# Fitting a nanobody around a target arginine

An arginine on one of the target's helices sat at the center of this binding site, with all three of the nanobody's binding loops gathered around it. The target was a muconolactone isomerase domain-containing protein from Acidobacteriota.

Target sequence: MQFLVLTERKTDHFPAEEWTRERIAAEGQRVRELYGAGVVRSIWRRKDKPGAALLIEASSEAAAREAIESLPLAKLGMISFPVVTELEPYPALGPS

Starting nanobody: EVQLVESGGGLVQPGGSLRLSCAASGFTSDDYYVAWFRQAPGKEREGVSGIHGWEDITYYADSVKGRFTISSDNAKNTVYLQMNSLRPEDTAVYYCARDDLDDVTSNDEDDIEYWGKGTLVTVSS

Backbone model:
């Protein structure tokens, strides 16, 4: 199953000094691990606010949430996920 | 071979503006941190501003907040420092420095791996 996840960085609650090079590097490393495992299929930086959009491949919503909660910034409470929703193929692009 | 090349320094009057560029070449990582440092004659090097290139998270020293703006253009592999309302105390050699975030183990500014040669900014009437 595929899930859309939108994240937001809590930049209003954590000043710039909290977003250290080590924390940002650890986040990237965990994303690369999830990508290599086939769990993160795509990730994009959002242009409307600080955060990311992810396409997650997981067996359930609970598994998708577990994957995103394993992100270092999520463990620190520095990001939120206002959108976690399963996707299905859009009918107009189906078999024709 | 990796390179960082600063440009845009020069002589400007107080209250004037300059834009510094830090052009990166030969780097293979898409995930980076770039910071600007400056060193005035007889002074220790100090941090000015920093950016995580894909995260839009920026840092500014208190002395430059509201006057300087850091930004990135990842299509050109270039980081900019827009310096407005310049003062004589901003006179220094400005350096850009870069870490690739694939393997960062320290937040210490002295551990930033790649440094440019610097560009001179002189603010004088």
């Amino acid at each position: 199953m595929q899930f859309l996840v939108l994240t937001e960085r809590k930049t209003d609650h954590f000043p710039a000094e909290e977003w250290t090079r080590e924390r940002i590097a650890a986040e990237g490393q965990r994303v690369r691990e999830l990508y290599g495992a086939g769990v993160v299929r795509s990730i994009w930086r959002r242009k409307d606010k600080p955060g990311a959009a992810l396409l997650i491949e997981a067996s359930s919503e609970a598994a998708a949430r577990e994957a995103i909660e394993s992100l270092p910034l999520a463990k620190l409470g520095m990001i939120s996920f206002p959108v976690v929703t399963e996707l299905e193929p859009y009918p107009a692009l189906g078999p024709s | 071979e990796v390179q960082l090349v600063e440009s845009g320094g020069g002589l400007v009057q107080p209250g004037g503006s300059l834009r510094l560029s830090c052009a990166a070449s030969g780097f293979t990582s898409d995930d980076y941190y770039v910071a600007w440092f400056r060193q005035a004659p007889g002074k220790e090097r100090e941090g000015v501003s920093g950016i995580h290139g894909w995260e839009d998270i920026t840092y500014y020293a208190d002395s430059v907040k509201g006057r300087f703006t850091i930004s990135s253009d990842n299509a050109k592999n270039t980081v900019y420092l827009q310096m407005n309302s310049l003062r004589p105390e901003d006179t220094a050699v400005y350096y850009c420095a870069r870490d690739d975030l694939d393997d960062v183990t320290s937040n210490d500014e002295d551990d930033i791996e790649y440094w440019g040669k610097g560009t001179l900014v002189t603010v004088s009437s």

Numbering runs sequentially along each chain, with no antibody scheme, and the arginine is the target's R21. Each variant edited the working design, the best nanobody up to that point. Structures and effects on binding were all computed, with nothing measured.

## 1. D99L

The binder's D99, in CDR3, formed a salt bridge with the target's R21. Replacing it with leucine ranked worse, and the edit was dropped. The variant had no reliable pose. Leucine is close to aspartate in size but uncharged, so R21 probably needed a negative partner here.

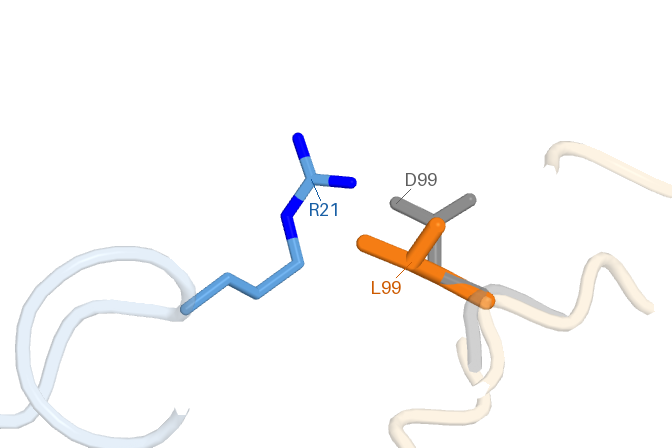
D99L overlaid on the working design's pose near target R21, with the old side chain in gray, the new one in orange and target residues in blue. Here and below, any dashes link polar atoms that lie close in one sampled model; the text counts only contacts that most of the models share.

## 2. I57L/S106N

In CDR2, I57 rested against the target's R9 and W19, while in CDR3 the backbone of S106 hydrogen-bonded to target R21 and E22. The paired edits were expected to reduce affinity and were not kept. The complex could not be modelled with confidence, and either edit, or both, could have been responsible.

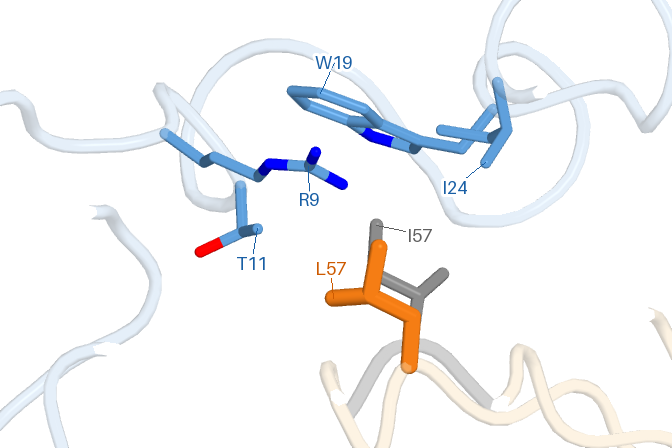
I57L overlaid on the working design's pose, with target R9, T11, W19 and I24.

## 3. D102I

This edit put isoleucine in place of CDR3's D102, which had a salt bridge to the target's R32. The ranking hardly moved, so aspartate stayed. I102 only grazed R32, suggesting that this charge pair contributed little.

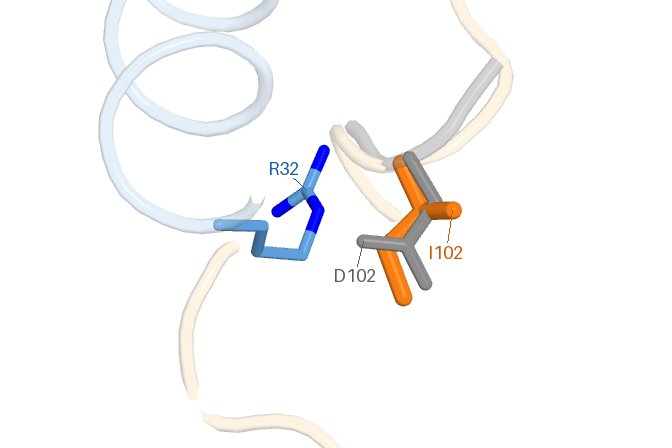
D102I beside target R32.

## 4. T105A

The binder's T105 only brushed the target's E22. Trimming it to alanine ranked worse, and threonine was retained. No dependable pose emerged, and so faint a contact does not explain the loss. Threonine may have helped shape CDR3.

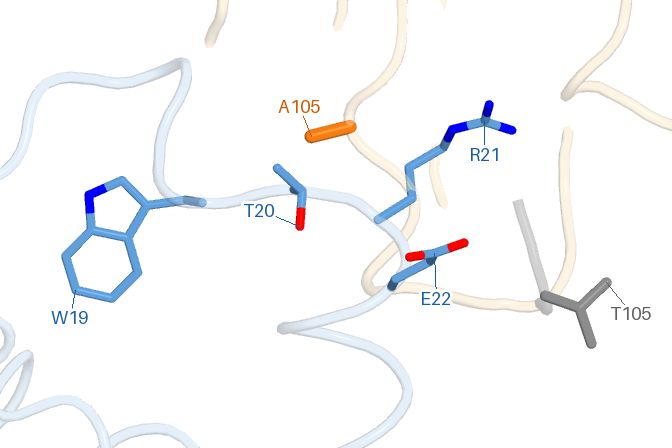
T105A overlaid on the working design's pose, with target W19, T20, R21 and E22.

## 5. E55Y

E55, in CDR2, lay against the target's R9 and formed a salt bridge with it. With tyrosine there, the variant ranked far better and became the working design.

Y55 still packed against R9, hydrogen-bonded to it through the binder's backbone, and also reached target I24. A ring can cover both an arginine and a hydrophobic neighbor, which likely outweighed the lost charge pair. The gain came even though binder I57 let go of R9 and the salt bridge from binder D102 to target R32 disappeared.

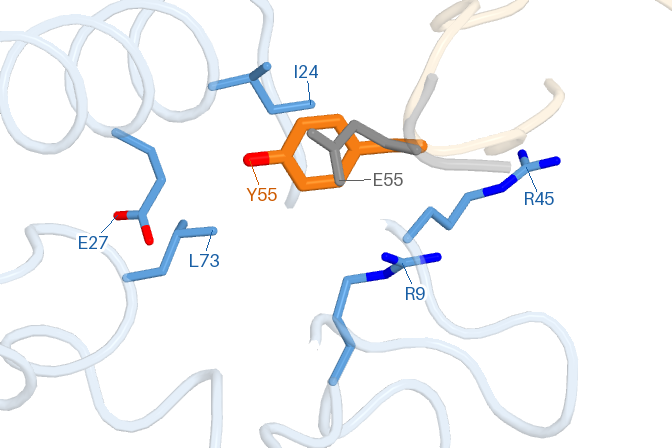
E55Y among target R9, I24, E27, R45 and L73.

## 6. G53S

The binder's G53 made only glancing contact with target R45. Serine left predicted affinity about the same, and the working design kept glycine. S53 was just as marginal to the interface, so the position seemed to have room for a small side chain but little use for it.

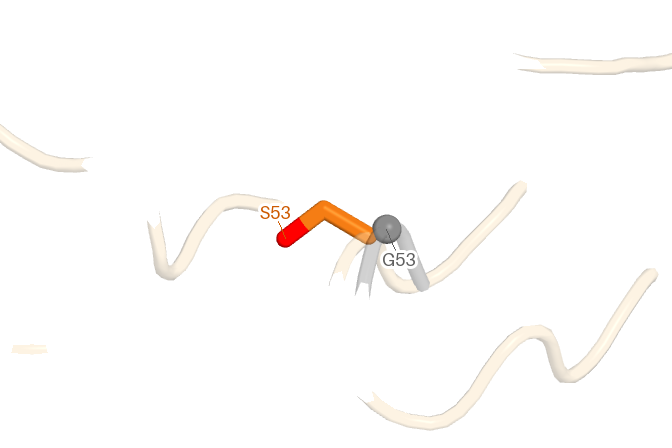
G53S, with no target residue close enough to be drawn.

## 7. H52F

H52, in CDR2, hydrogen-bonded to the backbone of target W19 and leaned on R21 and I24. The phenylalanine variant ranked better and was carried forward.

F52 gave up the hydrogen bond but packed against the target's W19, T20, R21 and I24. A slightly larger, nonpolar ring probably suited this patch, where tryptophan, isoleucine and the arginine's carbon chain all offer greasy surface.

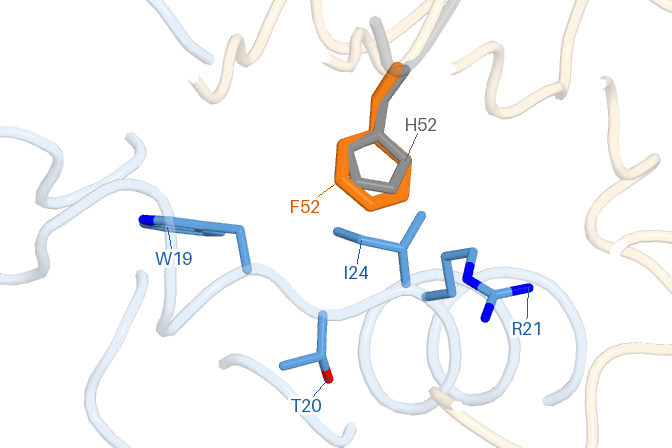
H52F with target W19, T20, R21 and I24.

## 8. W54K

The binder's W54 lay on W44 and R45 of a target strand, and its backbone hydrogen-bonded to R45. Lysine was expected to reduce affinity sharply and was rejected. The variant's placement on the target was uncertain. Losing the broad ring was the likely cost, perhaps compounded by a positive charge near R45.

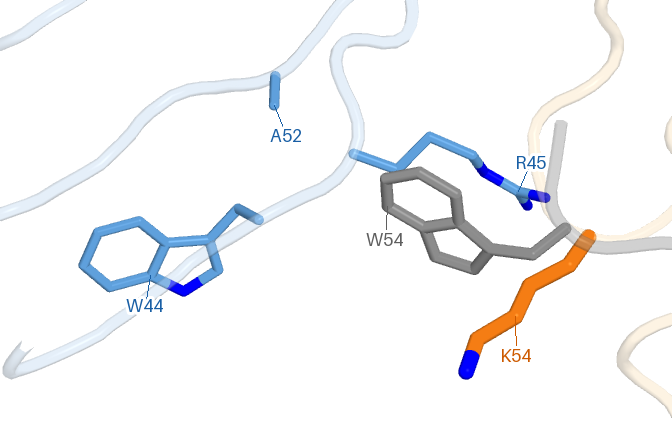
W54K with target W44, R45 and A52.

## 9. I57R

By now the binder's I57 packed only against target W19. Arginine in its place ranked far worse, so isoleucine remained. The prediction yielded no trustworthy pose. A long, charged side chain plausibly fitted badly into a hydrophobic contact close to the target's own R9.

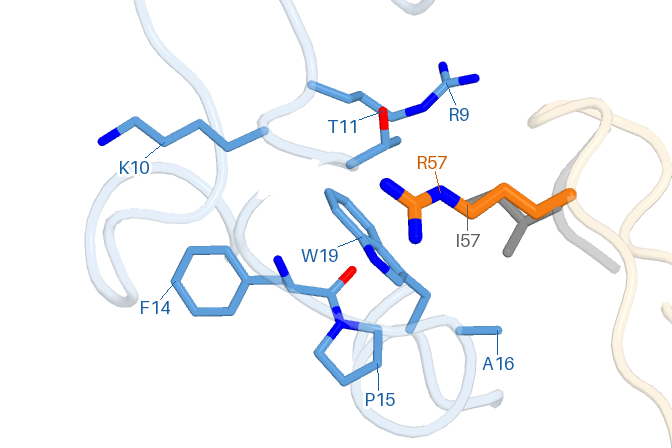
I57R overlaid on the working design's pose, with target residues including R9, T11, A16 and W19.

## 10. D56N

The binder's D56 had begun with a salt bridge to target R45, but in the working design it scarcely reached that residue. Changing it to asparagine ranked far worse, and the edit was discarded.

N56 made the same faint contact, while over in CDR3, V104 lost its packing and N107 its hydrogen bonds with target E22. The local contacts do not account for so large a drop. Attraction to R45 may have mattered even at a distance.

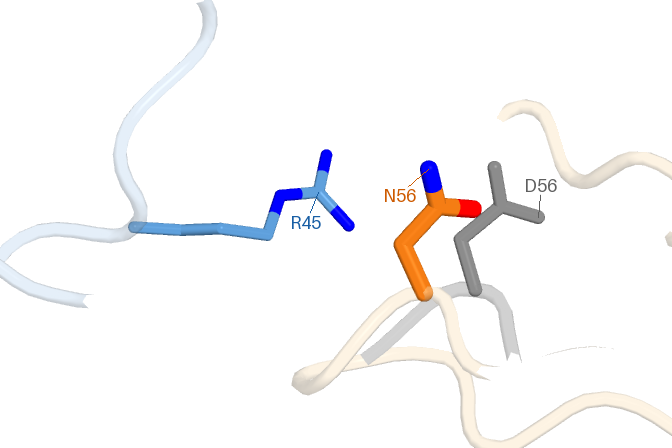
D56N beside target R45.

## 11. I57P

Proline was the next replacement for I57, the binder residue resting on target W19. It was expected to reduce affinity and was set aside.

P57 kept W19 and added target A16, but the backbone hydrogen bond to target R9 moved from binder Y55 to D56. Proline restricts the backbone, so it may have bent CDR2 out of its preferred shape despite the added packing.

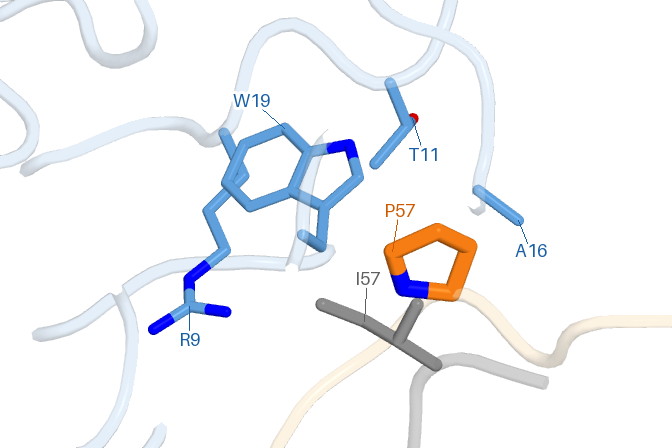
I57P with target R9, T11, A16 and W19.

## 12. W54Q

Here glutamine replaced the binder's W54, whose ring covered target W44 and R45. The variant ranked far worse, and tryptophan stayed.

Q54 preserved the backbone hydrogen bond to R45 but lost the packing, and binder N107 dropped a hydrogen bond to target E22. Since neutral glutamine and charged lysine both fared badly, the missing ring was the simplest explanation.

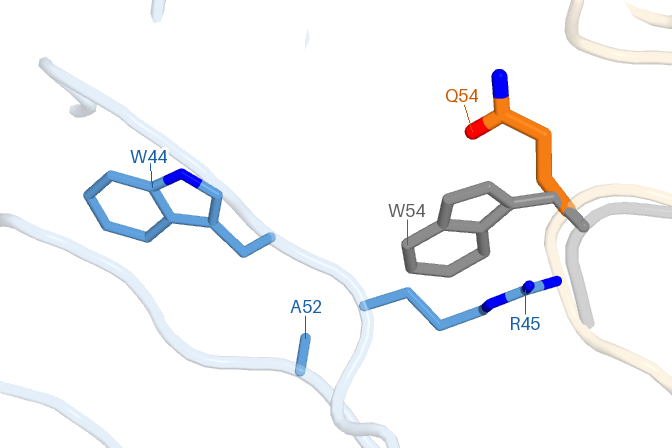
W54Q with target W44, R45 and A52.

## 13. V104I

V104, in CDR3, sat against the target's R21, E22 and A25. Enlarging it to isoleucine made no clear difference to the ranking, and valine was kept. I104 held R21 and A25 but not E22, and binder L101 slipped off R21. The extra carbon apparently rearranged the packing without improving it.

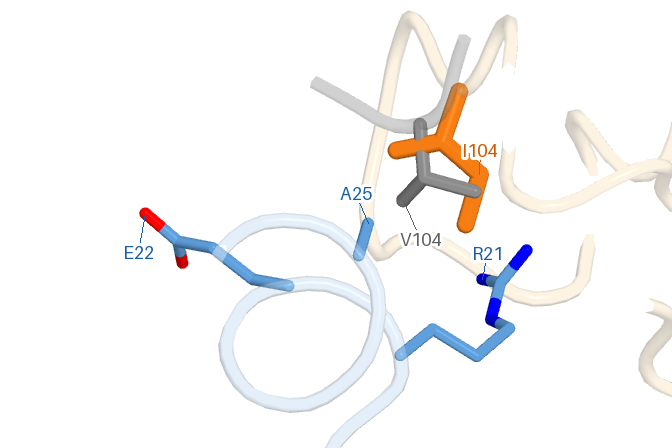
V104I with target R21, E22 and A25.

## 14. L101Y

The binder's L101 nestled against R21, I24 and A25 on the target helix. Tyrosine ranked worse and was not adopted.

Y101 retained I24 and A25 but lost R21, and binder N107 lost packing and hydrogen bonds with target E22. The ring may have been too bulky for CDR3 to stay seated.

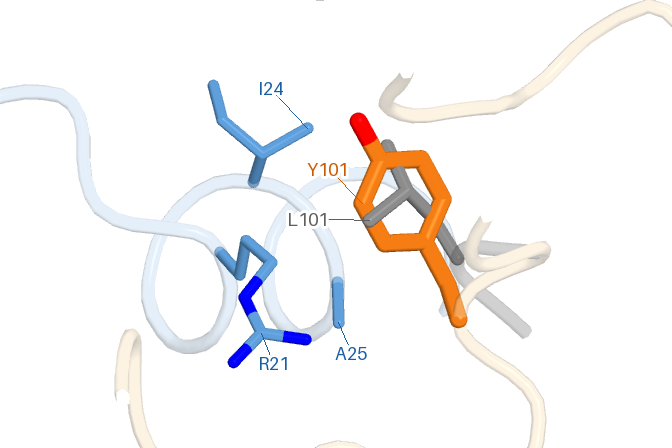
L101Y with target R21, I24 and A25.

## 15. L101N

The same leucine, with its contacts to target R21, I24 and A25, was then changed to asparagine. A large reduction in affinity was predicted, and leucine again remained.

N101 left that patch and merely skimmed target R32, and the nanobody shifted. CDR2 picked up contacts with target R45, I24 and R21, but binder F52 came off W19 and T20, and binder Y59 off E17. Together with tyrosine, this suggested that the position needed a nonpolar side chain of moderate size.

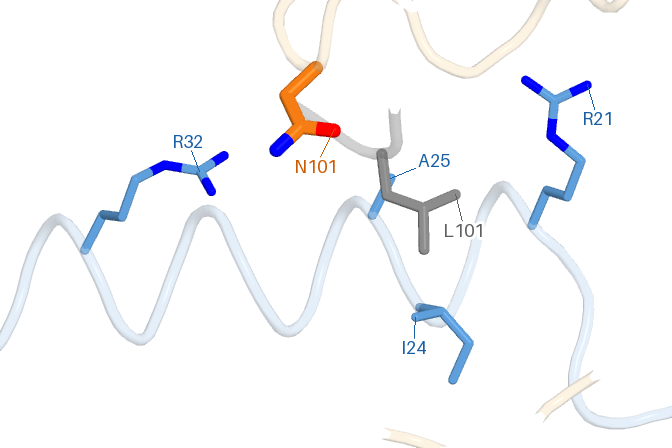
L101N with target R21, I24, A25 and R32.

## 16. D102E

At this stage the binder's D102 was only just in contact with target R32. Lengthening it to glutamate was expected to enhance affinity, and the edit joined the working design.

E102 was no more engaged with R32, although binder N107 gained a hydrogen bond from its backbone to target E22. The residue's own contacts do not explain the improvement, which might reflect a subtle settling of CDR3.

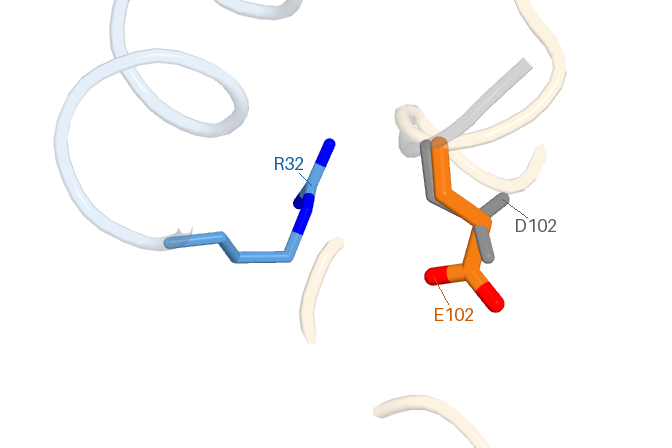
D102E beside target R32.

## 17. D31F/G53S

D31, in CDR1, lightly brushed the target's R32, and G53 had no consistent target contact. The variant with both edits ranked better, and both were carried forward.

F31 packed against I24, A25 and G28 on the target helix, where small side chains leave room for a ring. S53 still made no steady contact. Binder W54 additionally reached target I43, while V104 lost target A25. The new CDR1 packing is a plausible cause, since G53S alone had been neutral in an earlier design, but D31F was never tried alone and the gain belongs to the pair.

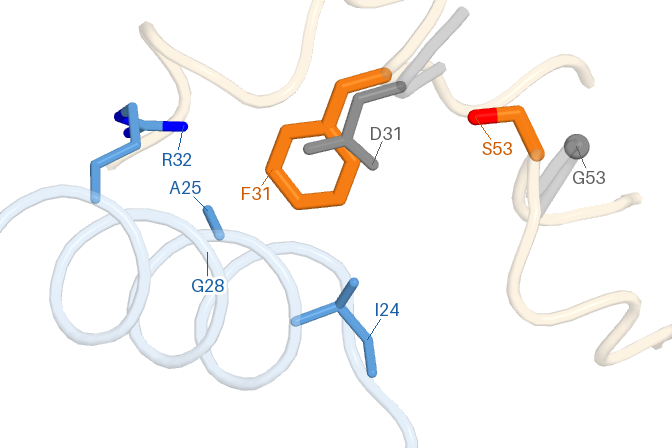
D31F/G53S with target I24, A25, G28 and R32.

## 18. Y59K

The binder's Y59, in CDR2, packed against target E17. Lysine ranked about level with it, so the working design stood.

K59 instead touched target A16 and hydrogen-bonded to the backbone of W19, while CDR3's hydrogen bonds to target R21 and E22 were reshuffled. One set of contacts seems to have been traded for another of similar worth.

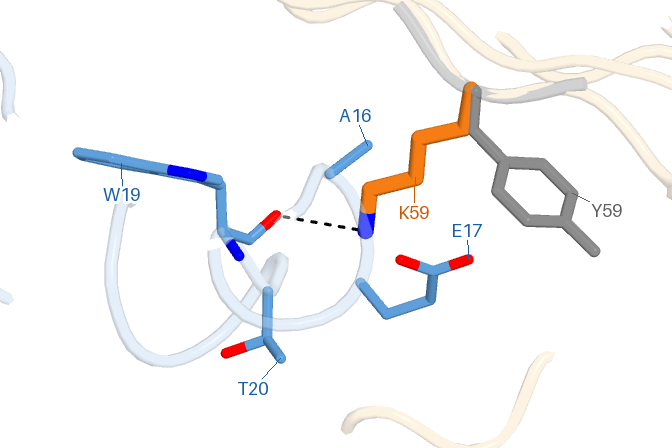
Y59K with target A16, E17, W19 and T20.

## What this target wants from a binder

The best design overall was variant 17, carrying D31F/H52F/G53S/E55Y/D102E. It ranked far better than the start and had a confidently predicted interface.

Final nanobody: EVQLVESGGGLVQPGGSLRLSCAASGFTSDFYYVAWFRQAPGKEREGVSGIFSWYDITYYADSVKGRFTISSDNAKNTVYLQMNSLRPEDTAVYYCARDDLEDVTSNDEDDIEYWGKGTLVTVSS

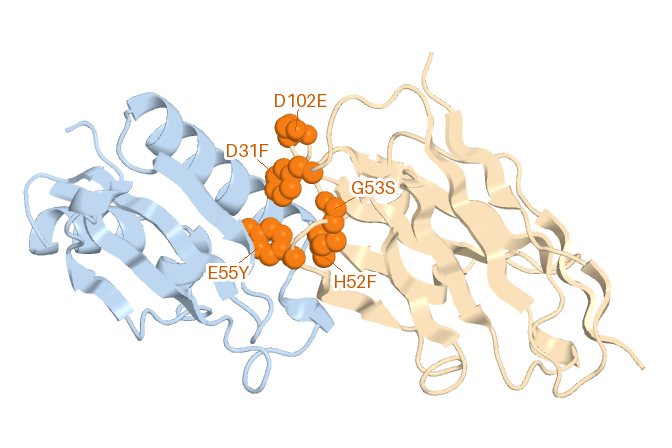
The final complex, with the target in pale blue, the binder in pale orange and side chains that differ from the start as orange spheres.

The predictions favor surrounding the target's R21. Binder D99 supplied the opposite charge, while Y33, F52, L101, V104 and I112 packed against it, and N107 and D108 added hydrogen bonds. Position 101 did best with leucine, ahead of both a bulky ring and a polar amide.

Around that center, the predictions favor aromatic side chains: F52 on the target's W19 to I24 stretch, Y55 across R9 and I24, and W54 on the strand from I43 to R45. F31, on the helix near G28, fits the pattern, though it was tested only in a pair. Isoleucine was preferred at binder position 57, against target W19, and glutamate at 102, for unclear reasons.

The predictions argue against removing the binder's charge at 56 or 99, replacing the ring at 54 with a flexible polar chain, putting arginine or proline at 57, or trimming T105 to alanine. Positions 53, 59 and 104 tolerated the replacements tried. Not every target arginine needed a salt bridge: those to R9 and R32 proved dispensable in the models, whereas the one to R21 appears worth keeping.